# Mutating a nanobody against a Xanthomonadales DUF4286 protein

The nanobody covered a largely polar surface of its target, a DUF4286 domain-containing protein from Xanthomonadales. The site ran along β-strands and onto a neighbouring helix and loops, presenting arginines, acidic side chains and exposed backbone.

Target sequence: MSAGVVYEVNLDLDAAIADDYRAWLGPHTREILALPGFLEARIHTQLDPPAEPGRVRLSVRYRLDRQESLDAYVRDHAPRMRADAVARFGDRFSATRRVLRED

Starting nanobody: QVQLQESGGGLVQAGGSLRLSCTTSGFTFRRYAMSWFRQAPGEEREFVGAIIGGDGRTDYADSVKGRFTISRDNAKNTFYLQMNSLKTEDTAVYYCAKSNETNNYDDEEWYDYWGQGTQVTVSS

Here is the predicted structure of the unmutated complex.
């Protein structure tokens, strides 16, 4: 039996692009959900700690069936998915990522 | 647009030292990863080292640990590679790179912006 995993993407956005980023992010997360092993995605606005002035922070949590599915995503898809965001938004956003095991 | 400019390359004798600089066009380093990669003729590009995020932690390829040091000057939008105890195998074109992300900093596919490269040649 494999433990499920949560793939957490924490985004720091220039406030000036936040509405456009949110509009892009909906379809983007749905594309990712179609990949093997992705079970759900939820988008959150971070409330605490608050974003710095002029910034918006979002968190996207993907739930996956197992670590192997996430490894395949990172290997086979993540570079292109990242490149899509950079092509559209340049350096007006940044991201950090965490991987969590469901207990 | 983000631009990266390396400088400081050149010819140096084995055992010597060289300091590379990478200047980026204007914004803060603390949300990003900045790294050095190098490529010798006929070889794949390889990770040298990175400085990551707001706390400025560093990591290095095993082949350069203890000899190379990365630092940054946020006020000048510049980060540096100090190379000591140089070996002939360090001969390569050195590239600085920047990512919007701080994960996977040793994988060139995760870097979004690249400099043109600067040649370092270590003679015996």
């Amino acid at each position: 039996m494999s433990a499920g995993v949560v793939y957490e993407v924490n985004l720091d956005l220039d406030a000036a692009i936040a509405d456009d980023y949110r509009a892009w992010l909906g379809p983007h997360t749905r594309e990712i959900l179609a990949l093997p092993g992705f079970l759900e995605a939820r988008i959150h606005t971070q409330l605490d700690p608050p974003a710095e002035p002029g910034r918006v922070r979002l968190s996207v949590r993907y739930r996956l069936d197992r670590q192997e599915s996430l490894d395949a995503y990172v290997r086979d898809h993540a570079p292109r998915m990242r490149a899509d965001a950079v092509a559209r938004f340049g350096d007006r956003f940044s991201a950090t990522r965490r991987v969590l095991r469901e207990d | 647009q983000v631009q990266l400019q390396e400088s400081g390359g050149g010819l140096v004798q084995a055992g010597g030292s060289l300091r590379l600089s990478c200047t980026t066009s204007g914004f803060t380093f603390r949300r990003y990863a900045m790294s050095w990669f190098r490529q010798a003729p006929g070889e794949e590009r390889e990770f040298v080292g990175a400085i990551i995020g707001g706390d400025g932690r560093t990591d290095y390829a095993d082949s350069v640990k203890g000899r190379f040091t990365i630092s940054r000057d946020n006020a000048k939008n510049t980060f540096y590679l100090q190379m000591n105890s140089l070996k002939t195998e360090d001969t390569a074109v050195y590239y600085c790179a920047k990512s919007n992300e701080t994960n996977n900093y040793d994988d060139e596919e995760w870097y979004d912006y690249w400099g043109q490269g600067t040649q370092v040649t270590v003679s015996s």

All structures and binding outcomes here were computed from a model of the interface, and none was measured. Numbering is sequential along each chain and follows no antibody scheme.

At the start, CDR1 met target D12, E52, R55, D91 and S94, while CDR3 spanned the target's G90–R97 stretch and the helix bearing R82. Each mutant was made from the best design so far, called the incumbent.

## 1. W110K

Predicted affinity for the W110K mutant fell sharply, and the starting design stayed the incumbent. In CDR3, W110 had rested against target A78, R82 and R97, with its backbone hydrogen-bonded to R82. The lysine mutant could not be placed reliably on the target. An indole offers arginines a broad face to lie against, so the mutation probably removed useful packing while bringing like charges together.

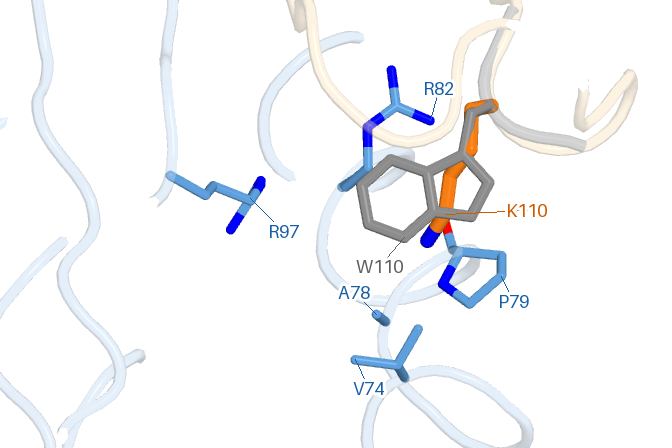
W110K laid onto the earlier design's pose, with the old side chain in gray, the new one in orange, and target residues including A78, R82 and R97 in blue. These views use one predicted model apiece and draw its polar contacts as dashes; a bond that most other predictions lack is treated as absent in the text.

## 2. Y32H

As far as predicted binding went, Y32H was beneficial, and this mutant became the incumbent. The CDR1 tyrosine had hydrogen-bonded to the backbone of target D91 and touched S94. Histidine lay against D91 and S94 and bonded to the backbone of target F93 instead. The smaller polar ring may have fitted this stretch better, enough to offset contacts lost between binder S99, E109 and W110 and target R82, P79 and A78, respectively.

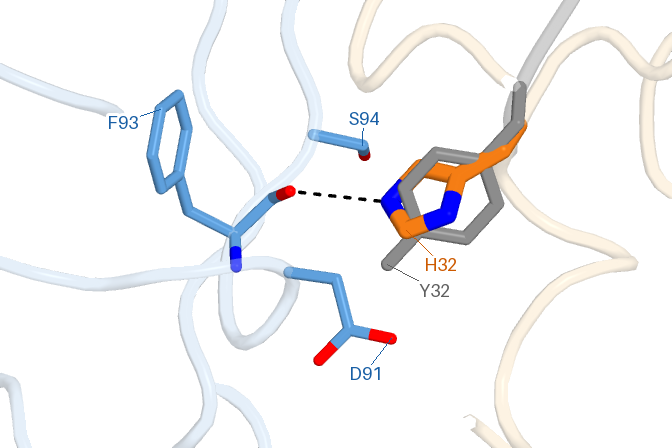
Y32H beside target D91, F93 and S94.

## 3. K98Y

Following K98Y, the target was predicted to be bound far worse than by the incumbent, so lysine stayed. At the base of CDR3, K98 had formed a salt bridge with target D91. With tyrosine, no dependable binding arrangement emerged. The lost charge, the difficulty of housing a bulky ring there, or both could have been responsible.

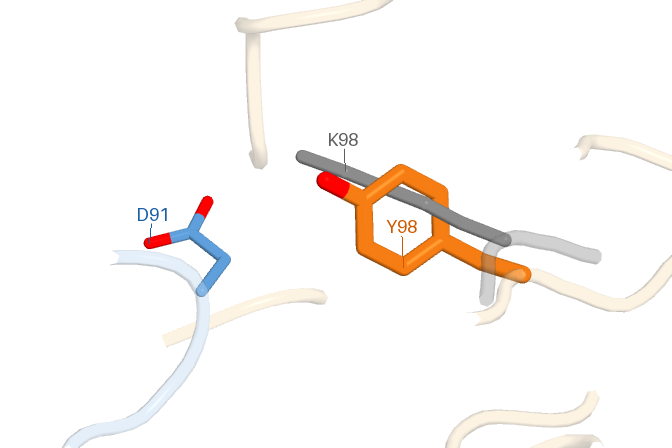
K98Y with target D91.

## 4. G26R

Computed affinity for the G26R mutant stayed about the same, and the mutation was dropped. In CDR1, glycine had only grazed target D91. Arginine made a salt bridge to it but also lay against the positively charged target R92. Nearby, binder R31 shifted from target R55 toward R57, and binder R30 approached R55. The new attraction and repulsion may have cancelled.

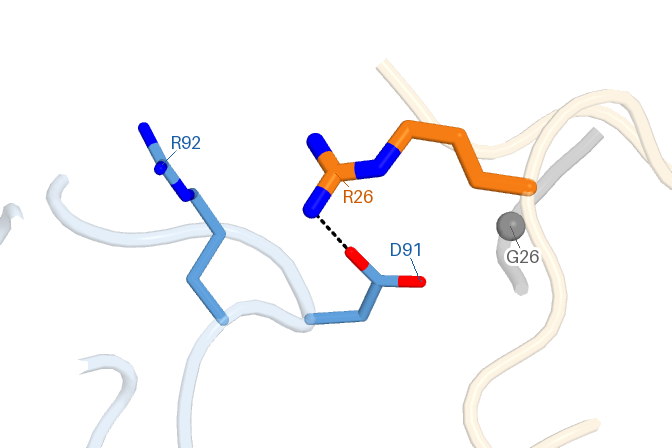
G26R beside target D91 and R92.

## 5. R30Q

For modelled binding, R30Q was neutral, and the incumbent stood. The CDR1 arginine had paired with target E52, whereas glutamine found no lasting partner. That salt bridge to a loop apparently contributed little, as is common for charge pairs open to water.

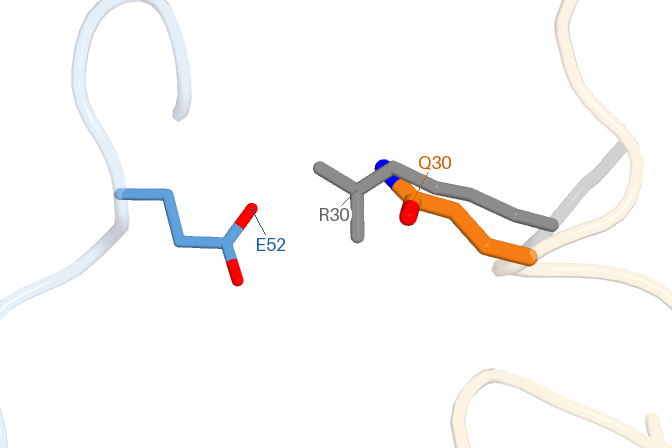
R30Q with target E52.

## 6. R31W

After R31W, the nanobody was expected to bind less well than the incumbent, which was retained. In CDR1, R31 had formed salt bridges with target D12 and E52 while lying against the like-charged R55. Tryptophan instead contacted target D12, R57, S94 and T96, and binder E101 lost its packing against target A95. The large, rigid ring may have disturbed how CDR3 sat along that strand.

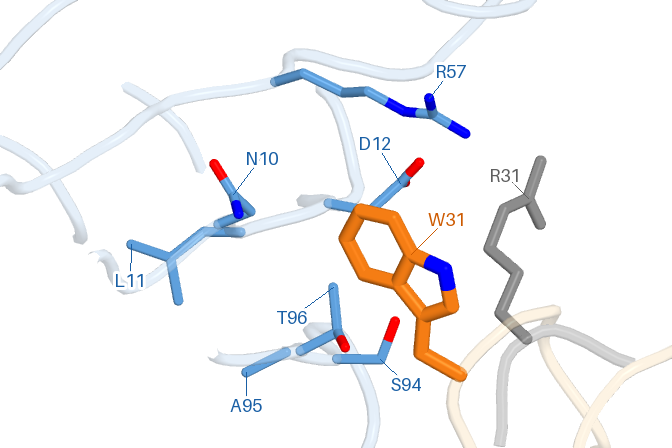
R31W among target residues including D12, R57, S94 and T96.

## 7. E109I

Predicted affinity was essentially unchanged in the E109I mutant, which was set aside. This CDR3 glutamate had only brushed target P79 and R82. Isoleucine packed against target V74 and P79, its backbone bonded to R82, and binder W110 also reached V74. Meanwhile, target D91 lost its contact with binder V2 and its salt bridge with binder K98. Gains on one side of the site seemed to balance losses on the other.

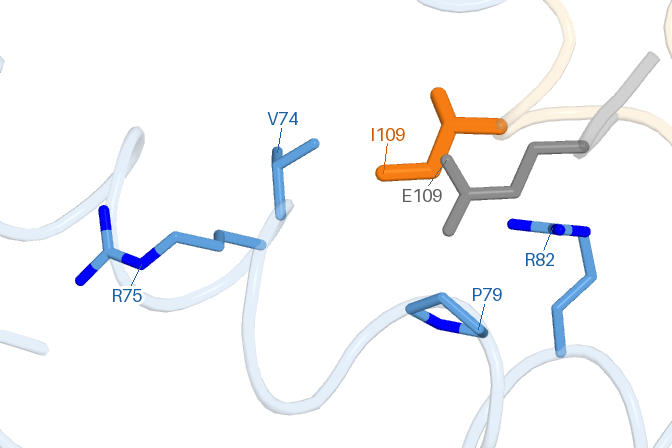
E109I with target V74, R75, P79 and R82.

## 8. N100S

In terms of predicted binding, N100S was detrimental and was not kept. From CDR3, the asparagine side chain had hydrogen-bonded to the backbone of target G90 and F93. Serine preserved the packing against F93 and the main-chain pairing with target A95 but lost the side-chain bonds, probably because it was too short. Binder E101 also slipped off A95, and renewed contacts from binder E109 and W110 to target P79 and A78 did not compensate.

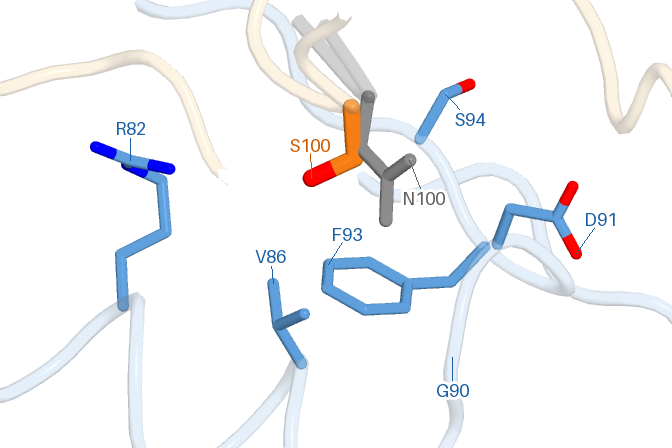
N100S near target residues including G90, D91 and F93.

## 9. E109D

Following E109D, the target was expected to be bound about as well as by the incumbent, so glutamate remained. It had been marginally in touch with target P79 and R82, and the shorter aspartate skimmed only R82. With the charge preserved, there was evidently little to lose or gain.

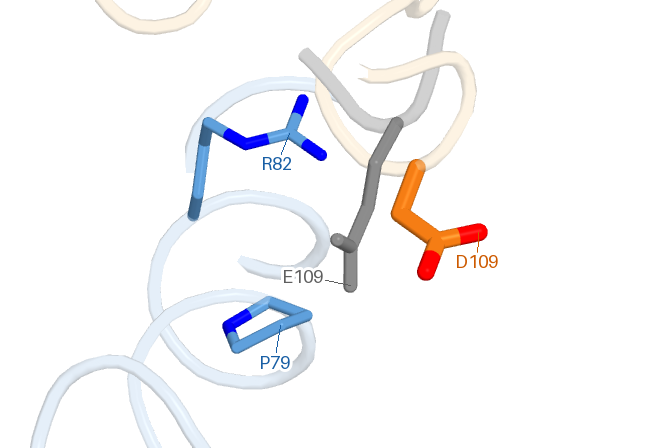
E109D beside target P79 and R82.

## 10. N104F

Predicted affinity for the N104F mutant rose greatly, making Y32H/N104F the incumbent. Neither residue at this CDR3 position made sustained contact with the target. Elsewhere, binder T28 gained a hydrogen bond to the backbone of target D91, while binder N100 and N103 lost theirs to the backbone of target F93 and R97, respectively. These contacts did not explain the gain. Phenylalanine might have steadied CDR3 by packing within the nanobody, but that was conjecture.

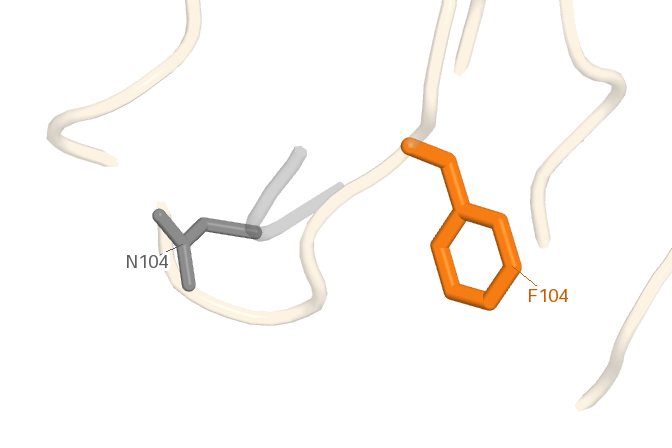
N104F with the old binder laid onto the new pose and no target residue near enough to draw.

## 11. G26R

As for computed binding, G26R was neutral on the new incumbent too, and was again left out. This time arginine, like glycine, scarcely reached target D91. Its neighbours F27 and T28 lost their hydrogen bonds to D91, and binder F27 came away from target R92. This edge of CDR1 seemed able to rearrange at little cost.

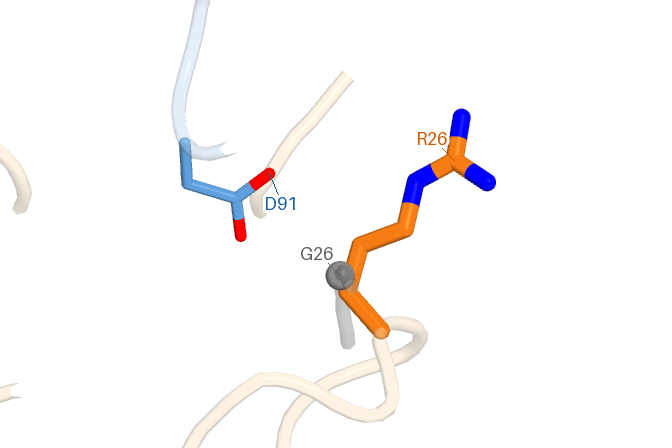
G26R with target D91.

## 12. E109F

With E109F, the nanobody was predicted to bind about as well as the incumbent, which stayed in place. By now E109 had a salt bridge with target R82, a residue that phenylalanine hardly touched. Binder E101 and D112 paired with R82 instead, suggesting that nearby acids could stand in for one another.

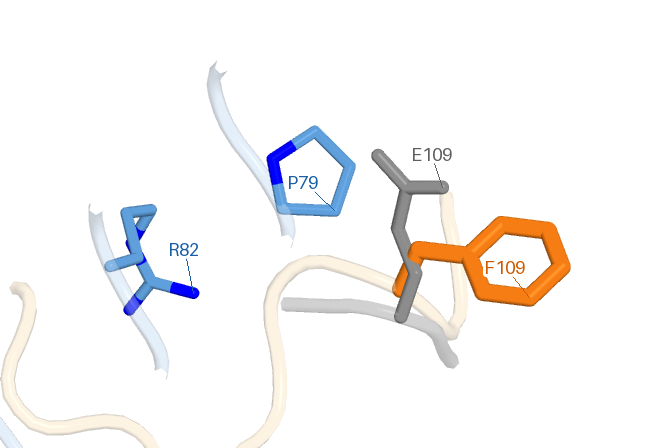
E109F beside target P79 and R82.

## 13. I52N

Modelled affinity went up for the I52N mutant, and Y32H/I52N/N104F became the incumbent. This CDR2 position had no persistent target contact before or after, so the interface offered no explanation. An indirect effect of the more polar side chain on neighbouring loops was one possibility.

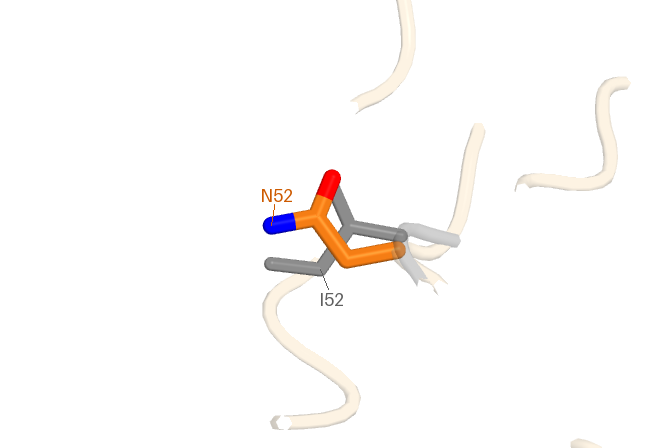
I52N, with no target residue close enough to be shown.

## 14. N100M

As far as predicted binding went, N100M was severely detrimental and was rejected. Asparagine had still bonded to the backbone of target G90, rested against F93 and paired its main chain with A95. The methionine mutant gave no trustworthy pose. Its longer, nonpolar side chain could not donate the amide's hydrogen bond. Together with serine, this suggested that the position needed both the size and the polarity of asparagine.

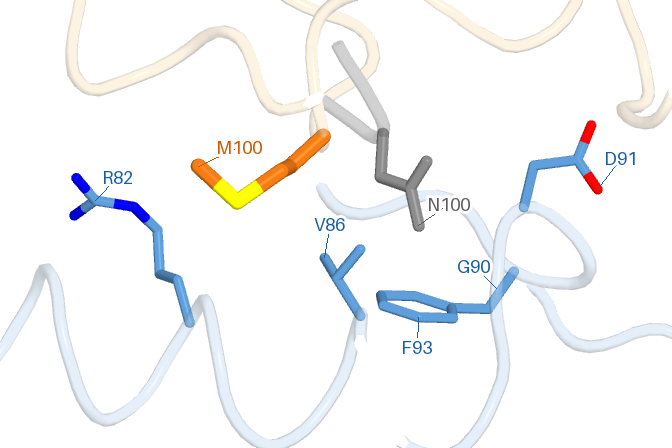
N100M laid onto the earlier design's pose, with target R82, V86, G90, D91 and F93.

## 15. E101D

Following E101D, predicted binding was far weaker than the incumbent's, so glutamate was kept. In CDR3, E101 had packed against target A95 and R97 and formed a salt bridge with R97. Aspartate kept that bridge and the A95 contact and also paired with target R82, as did binder D112. Binder S99 and W110 gained hydrogen bonds to R82.

However, the packing of residue 101 against R97 disappeared, binder T102 left target T96, and binder E109 lost its bridge to R82. The contacts did not readily explain so large a drop, though the shorter side chain may have pulled CDR3 out of its fit along the strand.

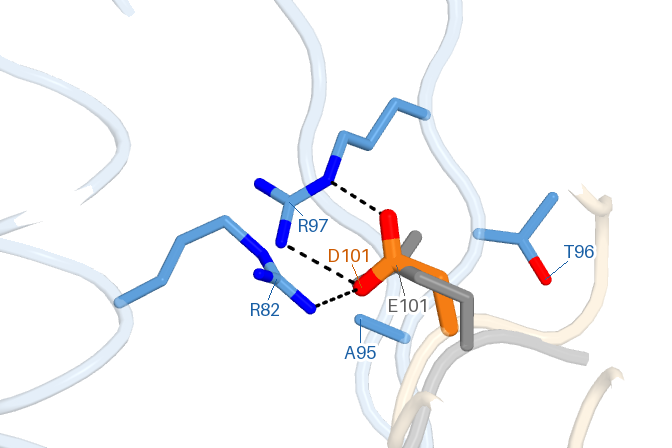
E101D with target R82, A95, T96 and R97.

## 16. R31I

Predicted affinity for the R31I mutant held about level, and the incumbent was unchanged. Isoleucine gave up the salt bridges to target D12 and E52 but escaped the like charge of R55. It packed against D12 and target S94, and the backbones of binder residues 31, 100 and 102 bonded to S94. The charge at this CDR1 position thus appeared replaceable, pointing to bulk or shape as tryptophan's problem.

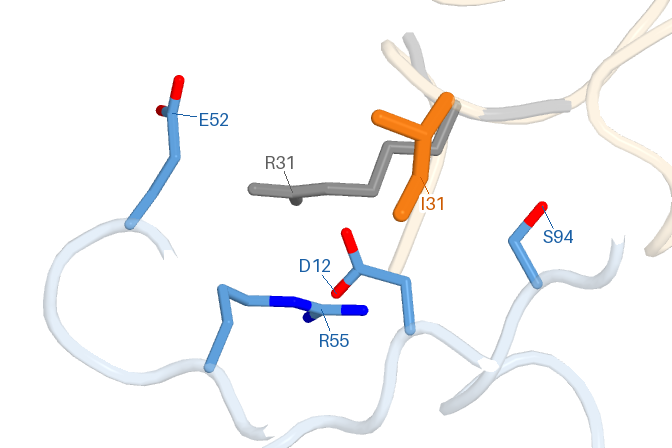
R31I with target D12, E52, R55 and S94.

## The resulting design and the target's preferences

The best design was Y32H/I52N/N104F, predicted to bind far better than the starting nanobody and modelled with a confident interface.

Final sequence: QVQLQESGGGLVQAGGSLRLSCTTSGFTFRRHAMSWFRQAPGEEREFVGAINGGDGRTDYADSVKGRFTISRDNAKNTFYLQMNSLKTEDTAVYYCAKSNETNFYDDEEWYDYWGQGTQVTVSS

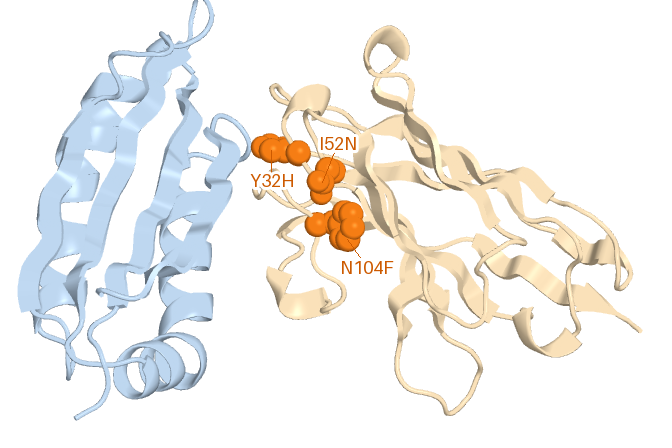
The whole final complex, with the target in pale blue, the binder in pale orange and the side chains that differ from the start as orange spheres.

The predictions favored a CDR3 closely fitted to the target's G90–R97 stretch and R82. On the binder, that meant lysine at 98 facing target D91, asparagine at 100 bonding to target backbone, glutamate at 101 reaching target R97, and tryptophan at 110 against target R82 and R97. They also favored histidine at 32 in CDR1 and, away from direct contact, phenylalanine at 104 and asparagine at 52.

Binder positions 26, 30 and 109 tolerated the substitutions tried without benefit, and 31 accepted arginine or isoleucine. The predictions disfavored tryptophan at 31, tyrosine at 98, serine or methionine at 100, a shorter acid at 101 and lysine at 110. Added salt bridges alone were a poor guide to better predicted binding.